Q: What is the starting design, and how does it sit?

A: It is a nanobody against an HPt domain-containing protein from Cytophagales.

Target: MPENNHKNKSLIESLAELSKDDPAFRKEMDVLFIETLQEFMASFQQGMQQANLDTLSFAIHKIKFAVQIYGIQSLYNEAEKGRQLIQSKRQTPQIVQQMIANVGQLCQQQINQLKQQLGKA

Starting nanobody: QVQLVESGGGLVRTGGSLRLSCAASGSSVFIFLAKWYRQAPGLQREWIATIDVFQELEYASSVEGRFTGSRENEETVYLYLNNLEPEDTAVYYCEVKLRGSSENYWGQGTQVTVSS

Structure prediction before any mutation:
Amino acid sequence: MPENNHKNKSLIESLAELSKDDPAFRKEMDVLFIETLQEFMASFQQGMQQANLDTLSFAIHKIKFAVQIYGIQSLYNEAEKGRQLIQSKRQTPQIVQQMIANVGQLCQQQINQLKQQLGKA
Amino acid sequence: QVQLVESGGGLVRTGGSLRLSCAASGSSVFIFLAKWYRQAPGLQREWIATIDVFQELEYASSVEGRFTGSRENEETVYLYLNNLEPEDTAVYYCEVKLRGSSENYWGQGTQVTVSS
Repeated sequence: MPENNHKNKSLIESLAELSKDDPAFRKEMDVLFIETLQEFMASFQQGMQQANLDTLSFAIHKIKFAVQIYGIQSLYNEAEKGRQLIQSKRQTPQIVQQMIANVGQLCQQQINQLKQQLGKA
Repeated sequence: QVQLVESGGGLVRTGGSLRLSCAASGSSVFIFLAKWYRQAPGLQREWIATIDVFQELEYASSVEGRFTGSRENEETVYLYLNNLEPEDTAVYYCEVKLRGSSENYWGQGTQVTVSS
């Protein structure tokens, strides 16, 4: 639904501006995003190992807003590939483990970068 | 100065619905994290829902599927209470962490009463 964007900022726009203009707020967001990523890694691994589409869909949905804010759409896309693999029922144990590792590595790289940035503040 | 106001409580019949509101007022306020609690007479305060800055929602098992949290804007969050039962009778509280605040804020509570 189109909104009056000139008078009211979207929540995403407000968060993007605050994260650039308010270092203390950015720090609070970064701490929470680290926690979000850690929870996502666990849920994604569980969903892939159990071939559980509901777990995967829920986990991926929960991080969608945060990955948009942080500009790491590659994480979302890689996780969605994993869900699609399970949906197709073409998975093998080897492919499942590789996708868990790929998503986990993306998450851990982001976590490490965020922790480094928090240490500079 | 920051003020946190809860509203939307009232008396409803079993099966009814209510929308609770938690609104922060003040200059340049932004709710970073909001948690909903309730306290029935004689019981301990119970966490029931959380909504964070990323719009991630969590619910206690006792209300999952019936209650829905949402964020209206930077200063206001809602809790939709559906399919209410007498056991949901309680004072409902909102606790928020605001941008830039070292302290959390609590509202005064809003009474929800569900009749048979």

All structures and changes in binding here are computed, not measured. Numbering is sequential along each chain, rather than by an antibody scheme.

The binder's CDR1 and CDR2 lie against a largely hydrophobic face of the target's helices, CDR3 reaches the target's Asp22 and Glu28, and the framework touches its Leu11 and Ser14. Each candidate carries mutations in the binder and is compared with the reference, the best design up to that point.

Q: Phe54 in CDR2 nestles among the target's Met29, Leu32, Phe33, Ala66, Ile69 and Tyr70. Would ordering p.Phe54Glu give me a better binder?

A: No, a far worse one is predicted, with no reliable placement on the target. Burying a charge in this greasy pocket is probably too costly.

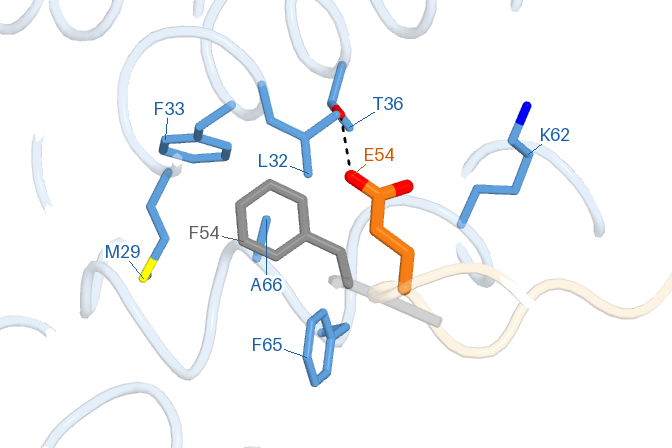
The p.Phe54Glu site near Met29, Leu32, Phe33 and Ala66, with the old side chain gray, the new one orange and target residues blue. Only one of the repeated predictions is pictured each time, with dashes for its possible hydrogen bonds; the discussion ignores those that don't recur across predictions.

Q: Arg99 in CDR3 lies against the target's Leu18 and Phe25 and forms a salt bridge with its Asp22. If we introduce p.Arg99Tyr, should we expect improvement?

A: No, expect a steep decline. The binding mode becomes uncertain, plausibly because tyrosine cannot supply the charge pairing.

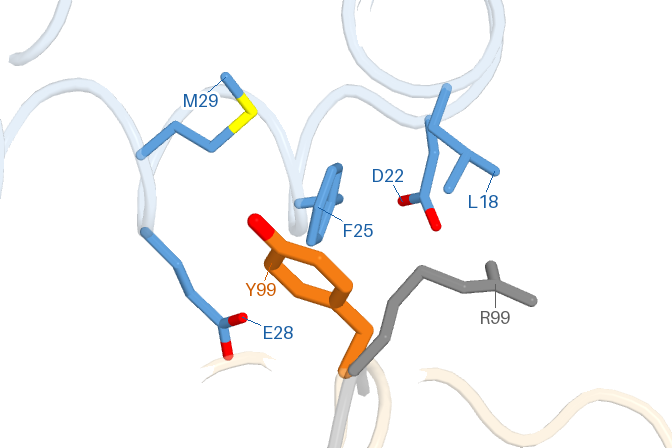
The p.Arg99Tyr variant overlaid on the reference's pose, near the target's Leu18, Asp22 and Phe25.

Q: Phe32 in CDR1 touches the target's Phe25, Glu28, Met29 and Leu32. Is binding gained or reduced with p.Phe32Met?

A: Reduced, by prediction. Methionine keeps the target's Phe25 and Glu28 but loses Met29 and Leu32, suggesting that a ring covers this patch better.

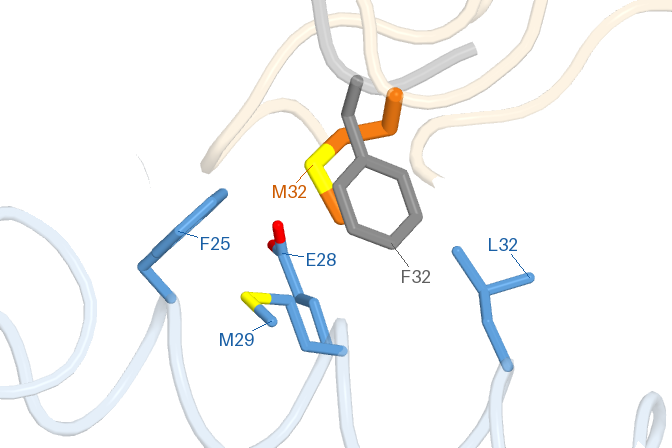
The p.Phe32Met site with the target's Phe25, Glu28, Met29 and Leu32.

Q: Asp52 in CDR2 rests against the target's Leu32. Is p.Asp52Tyr a tighter or a looser binder?

A: Looser in the prediction, with no dependable bound structure. The ring may be too bulky here.

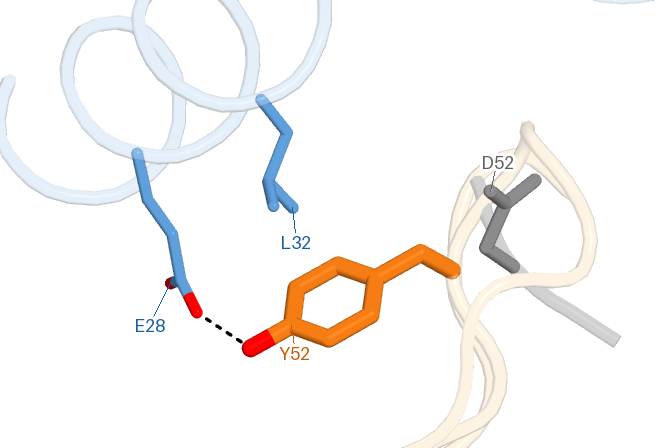
The p.Asp52Tyr site with the target's Glu28 and Leu32.

Q: Would p.Asp52Val, putting a small hydrophobe beside that same leucine, give me a better binder?

A: No, it is predicted to be far worse, again without a settled position, so bulk alone seems an insufficient explanation. Aspartate's polar group may help shape CDR2, though the contacts don't show this.

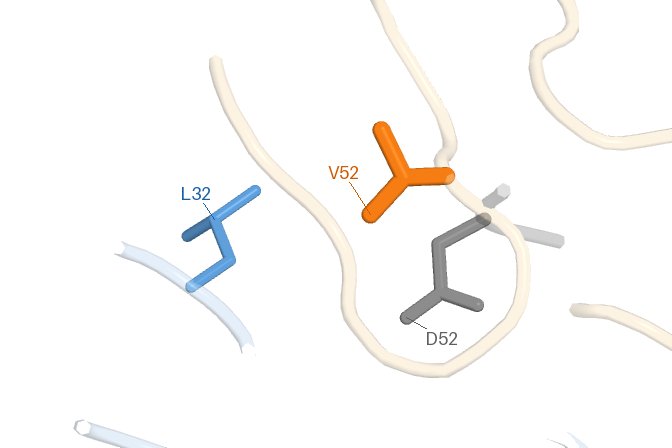
The p.Asp52Val site beside the target's Leu32.

Q: Glu56 in CDR2 touches the target's Lys62 and sits near its Glu39. Should we expect improvement from p.Glu56Gln?

A: Yes, improvement is expected, and this becomes the reference. Gln56 still touches the target's Lys62 and now meets and hydrogen-bonds to its Thr36, while the binder's Glu58 gains a salt bridge with that lysine. The neutral amide likely also relieves repulsion from the target's Glu39.

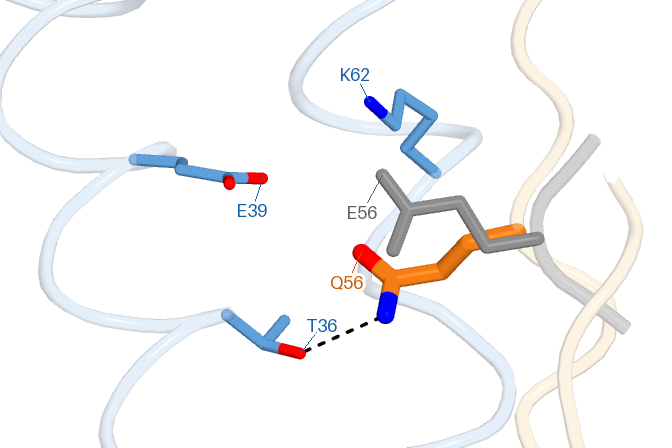
The p.Glu56Gln site with the target's Thr36, Glu39 and Lys62.

Q: Back at Asp52, against the target's Leu32, is binding gained or reduced with p.Asp52Asn?

A: Neither; predicted binding is about the same, so the reference stays. Asn52 keeps the leucine contact. The binder's Gln56 gains a hydrogen bond to the backbone of the target's Lys62 but lies less snugly against Thr36, and the binder's Phe30 leaves the target's Phe25. Small size and polarity seem to matter more than charge.

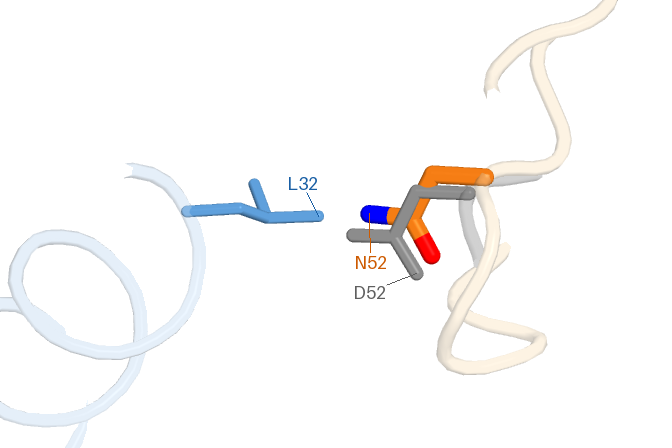
The p.Asp52Asn site beside the target's Leu32.

Q: Lys97 in CDR3 forms a salt bridge with the target's Glu28, and Asp52 still touches its Leu32. Is p.Asp52Trp + p.Lys97Ser tighter or looser?

A: Much looser, by prediction, with no trustworthy arrangement of the complex. Either crowding or the missing charge pair could be responsible.

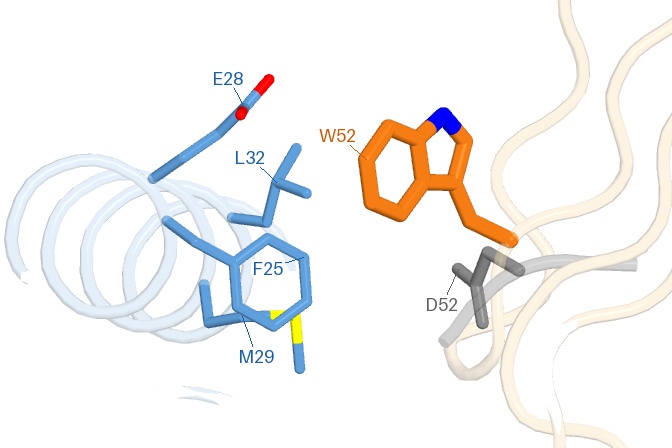
The p.Asp52Trp site with the target's Phe25, Glu28, Met29 and Leu32.

Q: Would ordering p.Phe54Trp, in the pocket lined by the target's Met29, Phe33 and Tyr70, give me a better binder?

A: No, a far worse one is predicted. Tryptophan keeps the pocket contacts and hydrogen-bonds to the target's Thr36, but the binder's Gln56 loses that threonine and its Asp52 loses the target's Leu32. The larger ring probably displaces its neighbours.

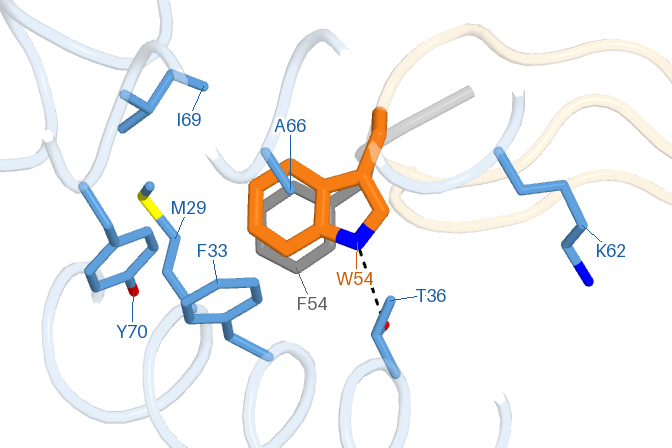
The p.Phe54Trp site with the target's Met29, Phe33, Thr36 and Tyr70.

Q: Phe30 in CDR1 touches the target's Leu11, Leu15, Leu18 and Phe25, while Phe32 spans the target's Phe25, Glu28, Met29 and Leu32. Should we expect improvement from p.Phe30Leu + p.Phe32Asn?

A: No, expect a decline. Leu30 reaches only the target's Leu15 and Phe25. Asn32 touches the target's Phe25 and hydrogen-bonds to its Glu28, and the binder's Glu58 loses its salt bridge. Reduced hydrophobic coverage is a likely cause, though the mutations' shares cannot be separated.

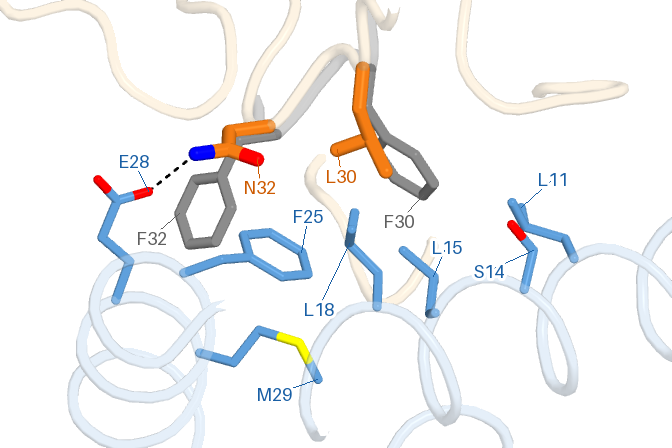
The p.Phe30Leu + p.Phe32Asn sites with the target's Leu15, Leu18, Phe25 and Glu28.

Q: In CDR2, Val53 touches the target's Leu15, and Gln56 its Thr36 and Lys62. Is binding gained or reduced with p.Val53Lys + p.Gln56Leu?

A: Greatly reduced, by prediction, and no clear binding mode emerges. A charge lands beside a leucine and a hydrogen-bonding amide disappears; either might hurt.

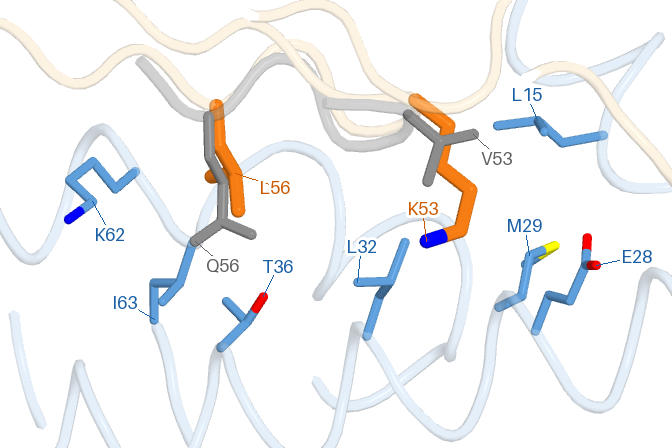
The p.Val53Lys + p.Gln56Leu sites with the target's Leu15, Thr36 and Lys62.

Q: Gly100 in CDR3 only grazes the target's Glu28. Is p.Gly100Asn tighter or looser?

A: It is predicted to be tighter and becomes the reference. Asn100 lies against the target's Ala24 and Phe25 and hydrogen-bonds to its Asp22 and the Phe25 backbone, while its own backbone bonds to the target's Glu28. These gains apparently outweigh losing the binder's Glu58 salt bridge.

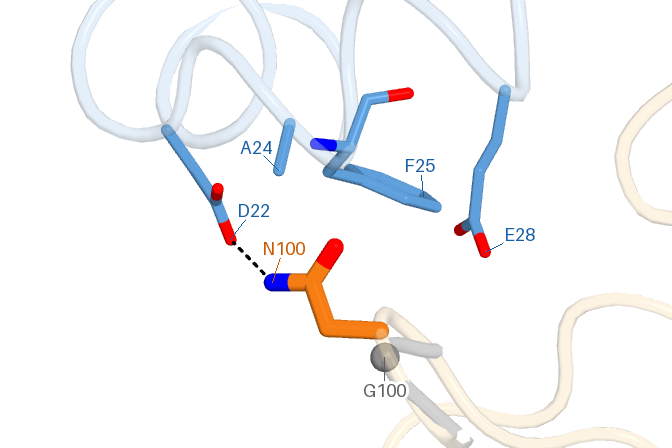
The p.Gly100Asn site with the target's Asp22, Ala24, Phe25 and Glu28.

Q: On this background, with Asp52 still against the target's Leu32, would p.Asp52Asn give me a better binder?

A: No, an equivalent one is predicted, and it is not kept. The leucine contact persists, and the binder's Gln56 again bonds to the backbone of the target's Lys62. The charge again looks dispensable.

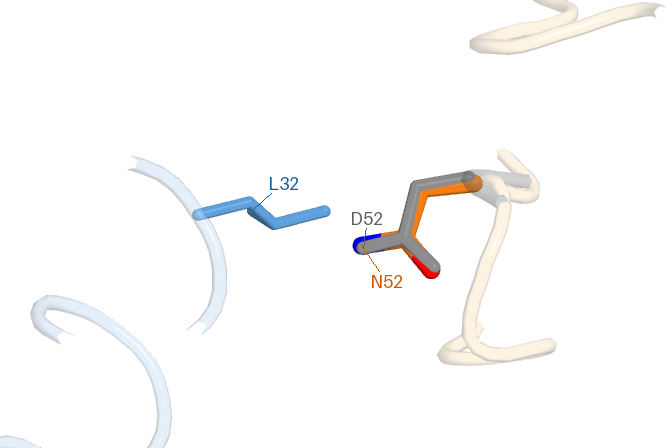
The p.Asp52Asn site next to the target's Leu32.

Q: Phe30 now touches the target's Leu11, Leu15 and Leu18, and Gln55 in CDR2 touches its Phe65. Should we expect improvement from p.Phe30Leu + p.Gln55Lys?

A: Yes, improvement is expected, making this the reference. Leu30 meets the target's Leu15 and Phe25, and Lys55 stays against its Phe65. The contacts don't explain the gain, and neither mutation can be credited alone. It does hint that p.Phe32Asn was the liability in the earlier pairing.

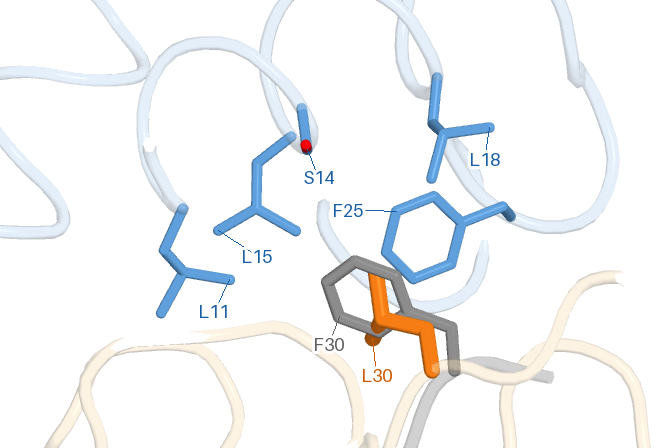
The p.Phe30Leu site with the target's Leu11, Leu15, Leu18 and Phe25.

Q: Arg99 still pairs with the target's Asp22 and touches its Leu18 and Phe25. Is binding gained or reduced with p.Arg99Lys?

A: Neither; it is predicted to be essentially unchanged, and arginine stays. Lysine keeps the same contacts, suggesting that a long, positive side chain is what counts.

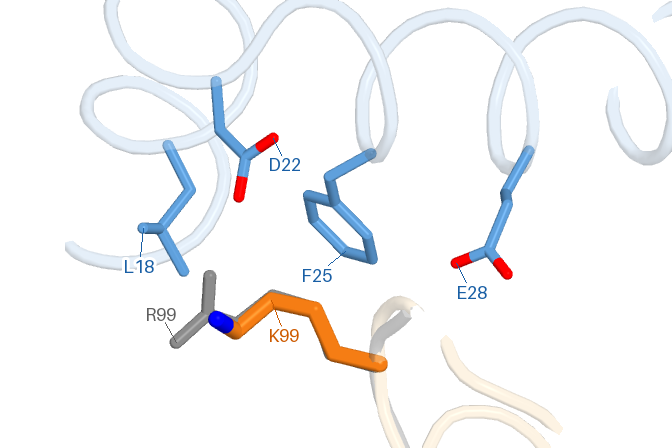
The p.Arg99Lys site with the target's Leu18, Asp22 and Phe25.

Q: Leu57 in CDR2 just brushes the target's Lys62. Is p.Leu57Ile tighter or looser?

A: Neither; predicted affinity roughly matches the reference, which stands. Ile57 has no lasting target contact, so the position is probably peripheral. The binder's Lys55 and Glu72 backbone pick up the target's Leu11, while the binder's Leu30 loses the target's Leu15.

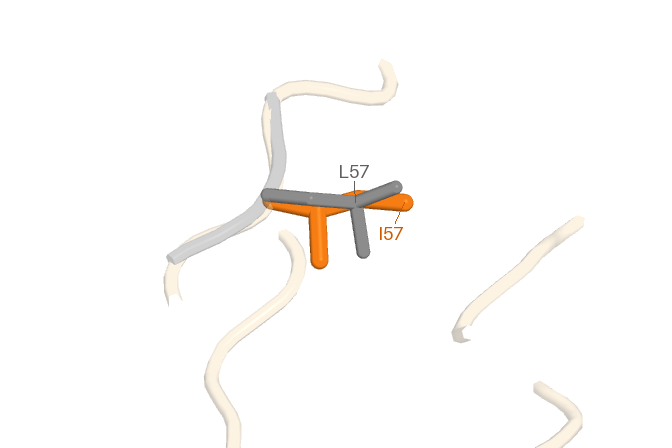
The p.Leu57Ile site, with no target residue close enough to draw.

Q: Phe32 still covers the target's Phe25, Glu28, Met29 and Leu32. Would p.Phe32Met give me a better binder on this background?

A: No, a far worse one is predicted. Methionine again loses the target's Met29 and Leu32, and the binder's Asn100 no longer lies against the target's Phe25. The ring may also support the neighbouring CDR3 contact.

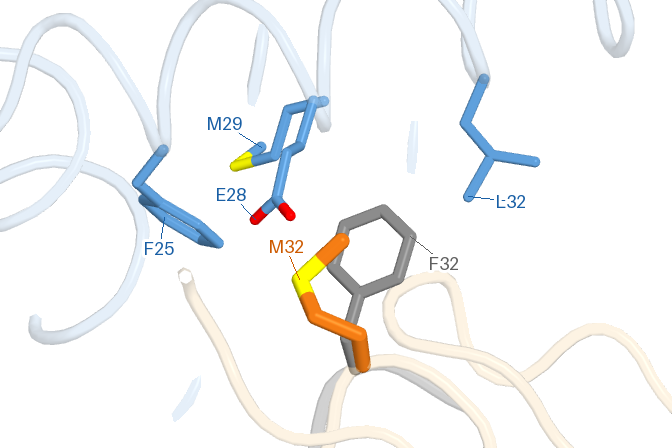
The p.Phe32Met site among the target's Phe25, Glu28, Met29 and Leu32.

Q: Which design comes out best overall?

A: It is p.Phe30Leu + p.Gln55Lys + p.Glu56Gln + p.Gly100Asn, predicted to bind far better than the start, with a confidently modelled interface.

Final nanobody: QVQLVESGGGLVRTGGSLRLSCAASGSSVLIFLAKWYRQAPGLQREWIATIDVFKQLEYASSVEGRFTGSRENEETVYLYLNNLEPEDTAVYYCEVKLRNSSENYWGQGTQVTVSS

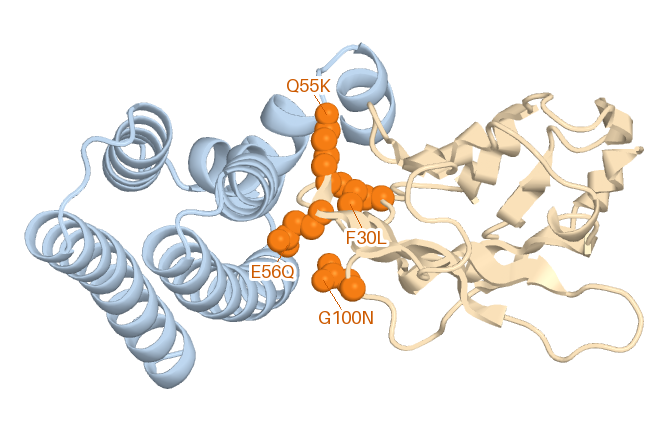
The final complex, target pale blue and binder pale orange, with side chains that differ from the start as orange spheres.

Q: What does this target want from a binder?

A: The predictions favor phenylalanine at binder positions 32 and 54, covering the hydrophobic surface around the target's Met29 and Leu32. At the edges they favor amides: the binder's Gln56 by the target's Thr36, and the binder's Asn100 by the target's Asp22. Binder position 99 suits arginine or lysine, and 52 suits a small polar residue, aspartate or asparagine. The binder's Leu30 and Lys55 are favored as a pair, while its Val53 and Lys97 seem worth keeping, though they change only alongside other mutations.

In the binder, the predictions argue against glutamate or tryptophan at 54, losing the ring at 32, hydrophobic or bulky residues at 52, tyrosine at 99, and a negative charge at 56, near the target's Glu39.